The target is an archaeal zinc metalloprotease, and the sequence shown may be only one domain of it.

Target sequence: MIPEFHEIPAKDIMDKRVWDLPLIEKDASINSVLSILTESDHVWVVESKESRTLVGIITEHDILNIFSPTKKVSYFGVPDKKSLHYETFEKAEQIMSINPVRCEPDDKVEDALNNMVRHRIRRIPVVENDKIIGEITLHHLIGKFYAFIKTSIKK

Starting design, a 67-residue minibinder with two helices: SRKELKKWAFKFLYKLIELLRDLLEEVEEEMKAGGGNEIDYEEYKKLKEDLEIVERMYREVKEEFNQ

Backbone model:
Amino acid sequence: MIPEFHEIPAKDIMDKRVWDLPLIEKDASINSVLSILTESDHVWVVESKESRTLVGIITEHDILNIFSPTKKVSYFGVPDKKSLHYETFEKAEQIMSINPVRCEPDDKVEDALNNMVRHRIRRIPVVENDKIIGEITLHHLIGKFYAFIKTSIKK
Amino acid sequence: SRKELKKWAFKFLYKLIELLRDLLEEVEEEMKAGGGNEIDYEEYKKLKEDLEIVERMYREVKEEFNQ
């Protein structure tokens, strides 16, 4: 029996090009992060490329908030010249958003969409045993749904 | 059944529209607060394009299942 679209597992809808996922190791340089972000609007942060254990995400928008001229990060502290200089970042893990909302390969696409709505996100990683194996983006999901509807109407 | 397909298609479309409108509202607020920048504008543009696709899909489904 062919499942209806809302019951399709995440593993069957996700982008299957795992080697094309924008990945970076947590201890990689900020310059490496910026390089990836020239061609992608986000990058997943992993413990290592060998493990692919998902630890975070960095988006283009995050870069704007981090690299604005002299952010007022010491709102309640006493800012000085040394404090401002010591706020430079060197590694991906220092700027990432930790523990991104995730789904598992057997989660239904409807559950993934519900998570996107609940958390107001447009990207959700597919994670098996802490290892990122794919992603579902809102744009990709819209395309898959459109193809499904066109096929179902044609019958 | 065709009736059930229509019901689930509209349910899914409404969720997509809701999400896209919420995301657009958030980007619009950031653009007002930050004075606008290229990355916020590109996000807005991408979300608008996706919303237009979903709205077109809604009309196509409505036309197909009303006849």

The site is mostly helical. It includes hydrophobic target residues such as Leu113, Leu138, Ile142, Phe145 and Ile149, along with polar and charged ones such as Glu4, His61, Glu110, Arg122 and His139. All structures here are computed, and every statement about binding is a prediction drawn from those models, not a measurement.

Each mutant is made from, and compared with, the baseline, meaning the best design so far. Substitutions always refer to the binder.

## Mutant 1: A9R

Ala9, in the binder's first helix, only grazes target Phe145 and Ile149. With arginine here, the design is predicted to bind more tightly, and A9R enters the baseline.

Arg9 forms a salt bridge with target Glu4 and a hydrogen bond to target Ser152. A like-charge approach between the binder's own Glu4 and target Glu4 also disappears. The long, positive side chain probably helps by reaching polar partners that alanine cannot.

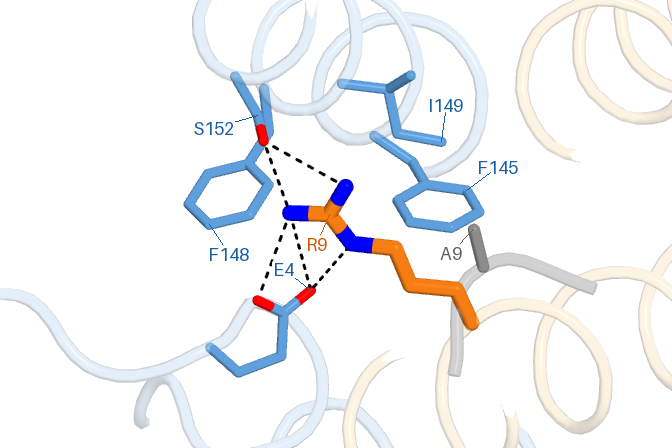
A9R beside target Glu4, Phe145, Ile149 and Ser152, with the old side chain gray, the new one orange and target residues blue. The close-ups each come from a single predicted structure, whose polar contacts are dashed; the discussion ignores those that don't recur across predictions.

## Mutant 2: W8S/R9K/L19M

In the first helix, Trp8 rests on target His6 and Glu110, Arg9 bonds to target Glu4 and Ser152, and Leu19 lies against target Met116, Val117 and Leu138. Predicted affinity is lower, so the baseline stays.

Ser8 hydrogen-bonds to target Glu4 and His6, and Met19 keeps leucine's partners. Lys9 lies on target Ile149 without either of arginine's polar bonds. That loss is a plausible cause, though the substitutions cannot be separated. Binder Glu60 also loses its hydrogen bond to target Tyr146.

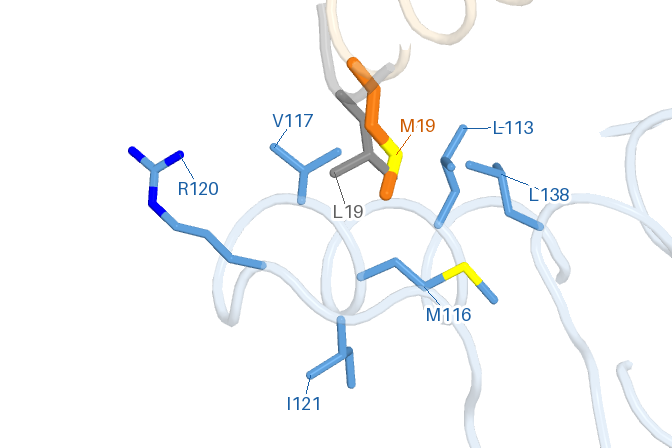
L19M among target Leu113, Met116, Val117 and Leu138.

## Mutant 3: D22N/V27L/E30A

Further along the first helix, Asp22 brushes target Arg120, Val27 has no lasting target contact, and Glu30 hydrogen-bonds to target His61. The mutant scores about level with the baseline and is not kept.

Asn22 settles against Arg120, while neither Leu27 nor Ala30 engages the target. The bond from Glu30 seems dispensable, at least in this combination.

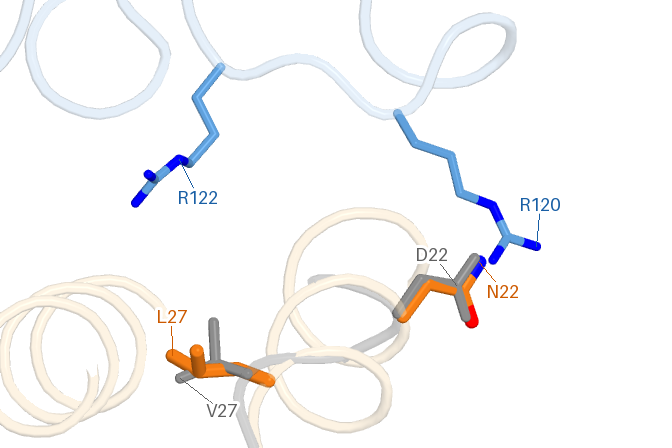
D22N and V27L near target Arg120 and Arg122.

## Mutant 4: K11R

Lys11, in the first helix, forms a salt bridge with target Glu110. Arginine leaves predicted affinity essentially unchanged, and lysine stays.

Arg11 makes the same bridge, which suggests that either positive side chain suits this acidic partner.

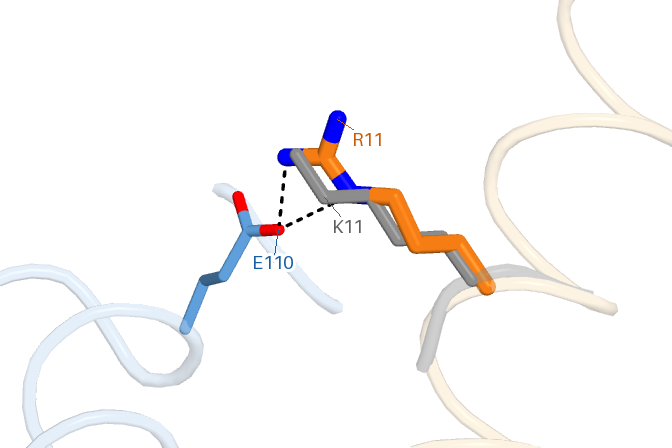
K11R next to target Glu110.

## Mutant 5: D50Q

Asp50, in the second helix, hydrogen-bonds to target His139 and touches both that residue and target Ile142. Glutamine is predicted to destabilize the complex and is not adopted.

Gln50 retains only the Ile142 contact. Binder Leu16 and Ile53 lose touch with Ile142, and the bond from binder Glu60 to target Tyr146 goes too. The short carboxylate probably fits His139 better than a longer, neutral amide does in this setting.

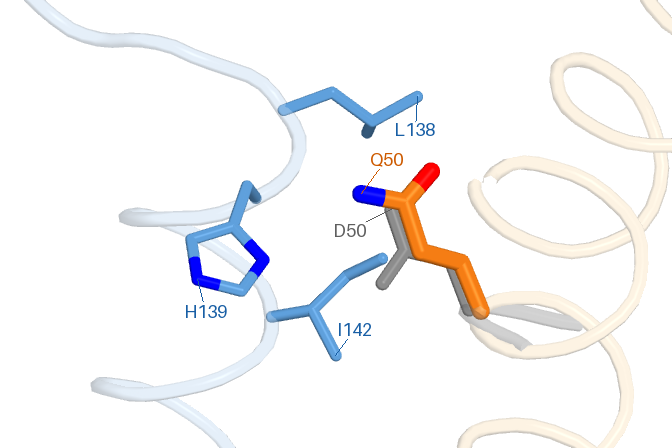
D50Q with target Leu138, His139 and Ile142.

## Mutant 6: D22Q/V61L/E64T

Asp22 lies just within reach of target Arg120. Near the end of the second helix, Val61 touches target Ile149 and Glu64 touches target Ile153. The predicted effect is neutral, and the baseline is retained.

Gln22 leans on Arg120, while Leu61 and Thr64 keep their predecessors' partners. These positions appear to tolerate some change in size and polarity.

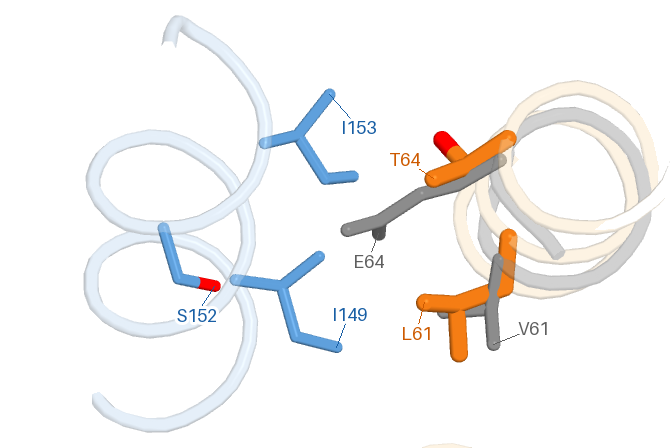
V61L and E64T beside target Ile149, Ser152 and Ile153.

## Mutant 7: D50Q/M57I/E64Y

All three substitutions fall in the second helix, where Asp50 contacts target His139 and Ile142, Met57 covers target Phe145 and Tyr146, and Glu64 meets target Ile153. Predicted binding is about the same as the baseline's, so none is carried forward.

Gln50 again lacks the His139 bond. Ile57 adds target Ile149 to methionine's partners, and Tyr64 lies on Ile153. Since D50Q alone is predicted to weaken binding, M57I, E64Y or both may compensate through hydrophobic packing.

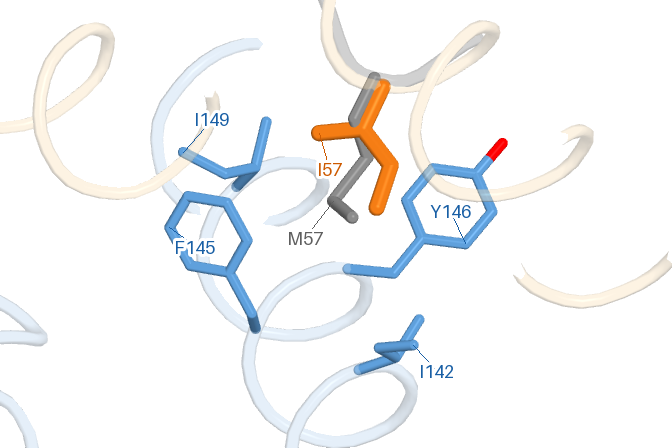
M57I against target Phe145, Tyr146 and Ile149.

## Mutant 8: L5Y/E18V/E30R

Along the first helix, Leu5 touches target Glu4, Glu18 skims target Val117, and Glu30 hydrogen-bonds to target His61. This mutant is predicted to bind more weakly and is set aside.

Tyr5 spreads over target Glu4, His6 and Phe148, Val18 makes no stable contact, and Arg30 still bonds to His61. Binder Arg9, however, loses its bonds to target Glu4 and Ser152. The bulky tyrosine may displace it, although no mutant tests L5Y alone.

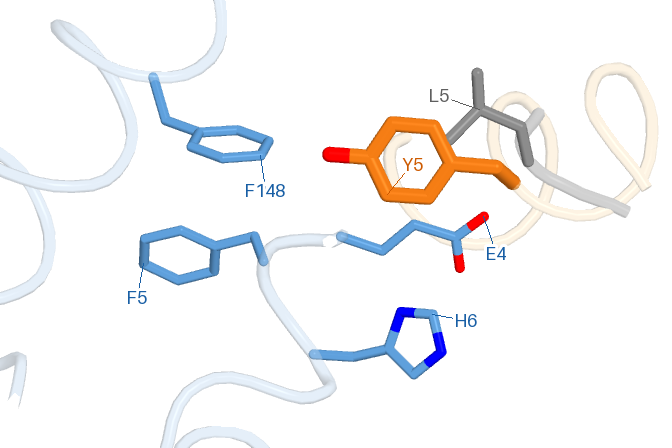
L5Y with target Glu4, His6 and Phe148.

## Mutant 9: V27I

Val27, in the first helix, has no persistent contact with the target. Isoleucine makes no appreciable difference to predicted affinity, and valine stays.

Ile27 does not engage the target either, so its extra carbon presumably adds nothing to the interface.

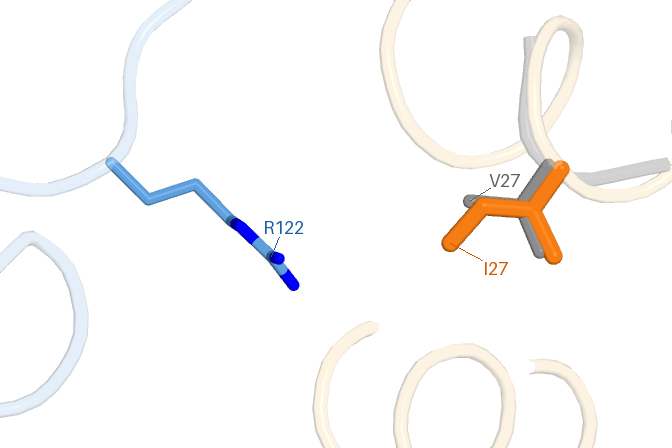
V27I in the vicinity of target Arg122.

## Mutant 10: I53T

Ile53, in the second helix, sits against target Ile142. The threonine mutant scores on a par with the baseline, which remains in place.

Thr53 touches both Ile142 and target Tyr146. A smaller, more polar residue seems acceptable here, perhaps because it keeps isoleucine's branched shape.

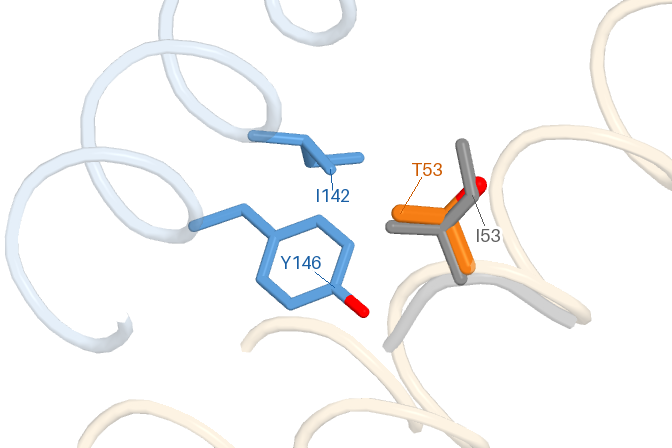
I53T beside target Ile142 and Tyr146.

## Mutant 11: V54A

Val54, the next residue along, also contacts target Ile142. With alanine the predicted effect is negative, so valine is retained.

Ala54 has no lasting target contact. Binder Leu16 also loses target Phe145, and binder Glu60 comes away from target Tyr146. Removing valine's methyl groups probably leaves a gap over Ile142 and loosens the surrounding packing.

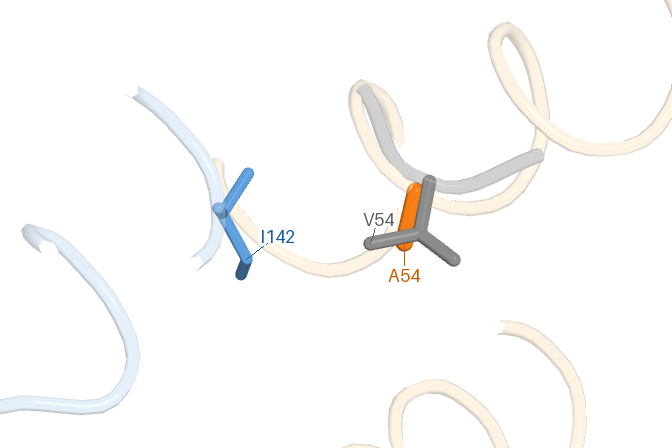
V54A facing target Ile142.

## Mutant 12: L23V

Leu23, in the first helix, lies along target Arg122. The valine mutant scores below the baseline and is dropped.

Val23 still touches Arg122, so the contacts do not explain the result. Valine's shorter reach or its lower helix propensity could be responsible.

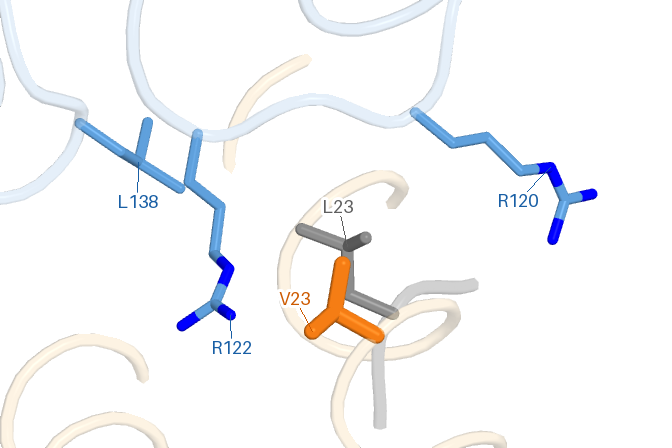
L23V near target Arg120, Arg122 and Leu138.

## Mutant 13: L5R

Leu5, near the binder's N-terminus, rests on target Glu4. Predicted affinity holds about steady with arginine, and the baseline keeps leucine.

Arg5 makes only glancing contact with Glu4 and forms no salt bridge. An opposite charge nearby is apparently not enough without suitable geometry.

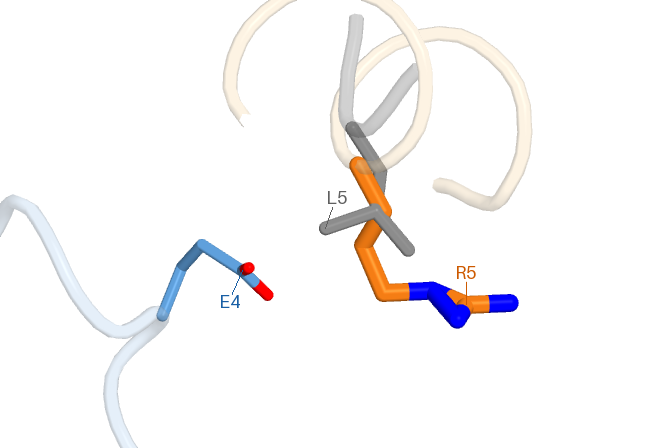
L5R beside target Glu4.

## Mutant 14: I39T

Ile39, at the start of the second helix, contacts target Glu60 and Leu64. Threonine has little or no predicted effect and is not carried forward.

Thr39 keeps Leu64 but loses the target's Glu60, suggesting that the latter contact contributes little.

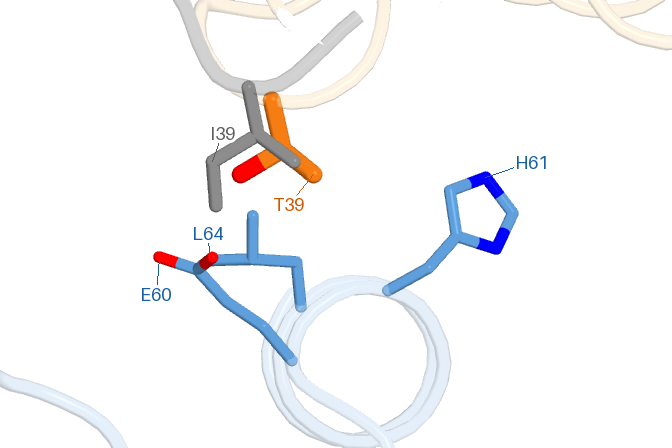
I39T with target Glu60, His61 and Leu64.

## Mutant 15: W8N/F12M/E64Y

Trp8 lies on target His6 and Glu110, and Phe12 sits among target Phe5, Val109, Leu113, Leu141 and Phe145. On the other helix, Glu64 touches target Ile153. The combination is predicted to stabilize the complex and becomes the new baseline.

Asn8 keeps His6. Met12 contacts target Phe5, His6, Leu113 and Phe145, giving up Val109 and Leu141. Tyr64 lies on Ile153, and binder Arg9 gains target Ile149. Flexible methionine may fit the pocket more comfortably, and tyrosine may suit Ile153 better than a charged residue does. The contacts offer no clear explanation, however, and no single substitution can take the credit.

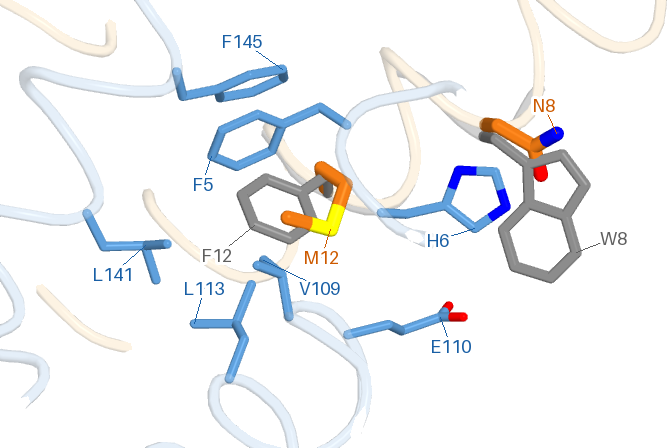
F12M and W8N among target Phe5, His6, Glu110, Leu113 and Phe145.

## Mutant 16: L13A/I39V/Y64F

Leu13, in the first helix, presses on target Phe145. In the second, Ile39 touches target Glu60 and Leu64, and Tyr64 touches target Ile153. Predicted affinity is lower than for the baseline, which stands.

Val39 and Phe64 keep the same partners, but Ala13 hardly reaches Phe145, and binder Glu60 loses its hold on target Tyr146. Reduced cover over Phe145 is a likely cause, though L13A is not tested alone.

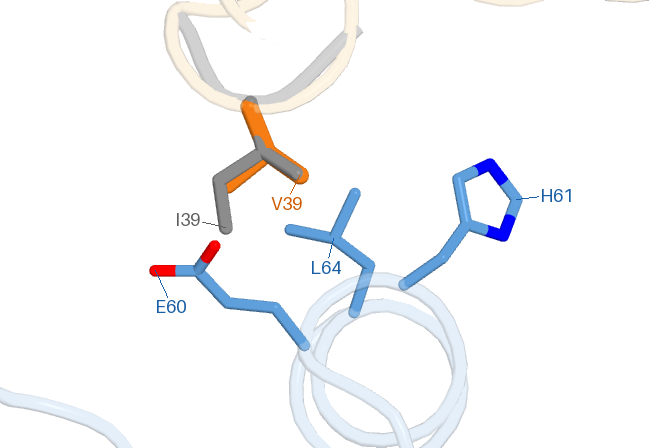
I39V next to target Glu60, His61 and Leu64.

## Mutant 17: E18K

In the current baseline, Glu18 of the first helix makes no sustained target contact. Reversing its charge leaves predicted binding about where it was, and glutamate stays.

Lys18 touches target Val117, but this contact is probably too peripheral to matter.

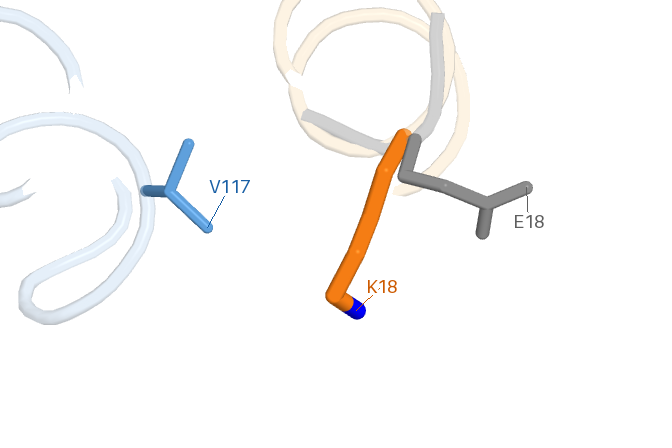
E18K beside target Val117.

## The resulting design

The best design overall is mutant 15, which carries W8N/A9R/F12M/E64Y relative to the start. It is predicted to bind more tightly than the starting design, and its interface is modeled with confidence.

Final sequence: SRKELKKNRFKMLYKLIELLRDLLEEVEEEMKAGGGNEIDYEEYKKLKEDLEIVERMYREVKEYFNQ

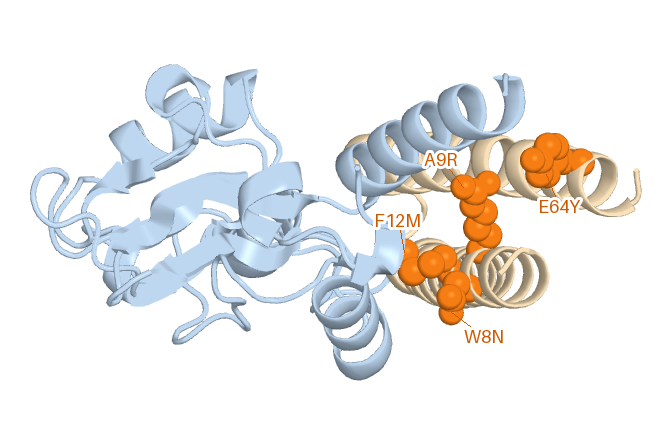
The whole final complex, with the target pale blue, the binder pale orange and side chains that differ from the start as orange spheres.

## What the predictions favor

The modeled interface rests on hydrophobic side chains from both binder helices. Met12, Leu13, Leu16, Leu19 and Leu20 cover the target surface around Leu113, Leu138, Ile142 and Phe145, while Val54, Met57, Val61 and Tyr64 follow the target helix from Ile142 to Ile153. The predictions favor valine over alanine at binder position 54 and leucine over valine at 23, and less directly leucine over alanine at 13. Asn8, Met12 and Tyr64 are supported only as a set.

Polar contacts appear to need the right reach as well as the right charge. The predictions favor arginine at binder position 9, bonded to target Glu4 and Ser152, and aspartate at 50, bonded to target His139. Either lysine or arginine at 11 pairs with target Glu110. Binder Glu60 is never substituted, but its hydrogen bond to target Tyr146 is missing in several mutants predicted to bind more weakly, so it looks worth preserving.

Binder positions 18, 22, 27, 39 and 53 accept some variation with no clear predicted gain. The changes to avoid are those that shrink the hydrophobic side chains facing target Ile142 and Phe145 to alanine, or that add a peripheral contact at the cost of Arg9's bonds.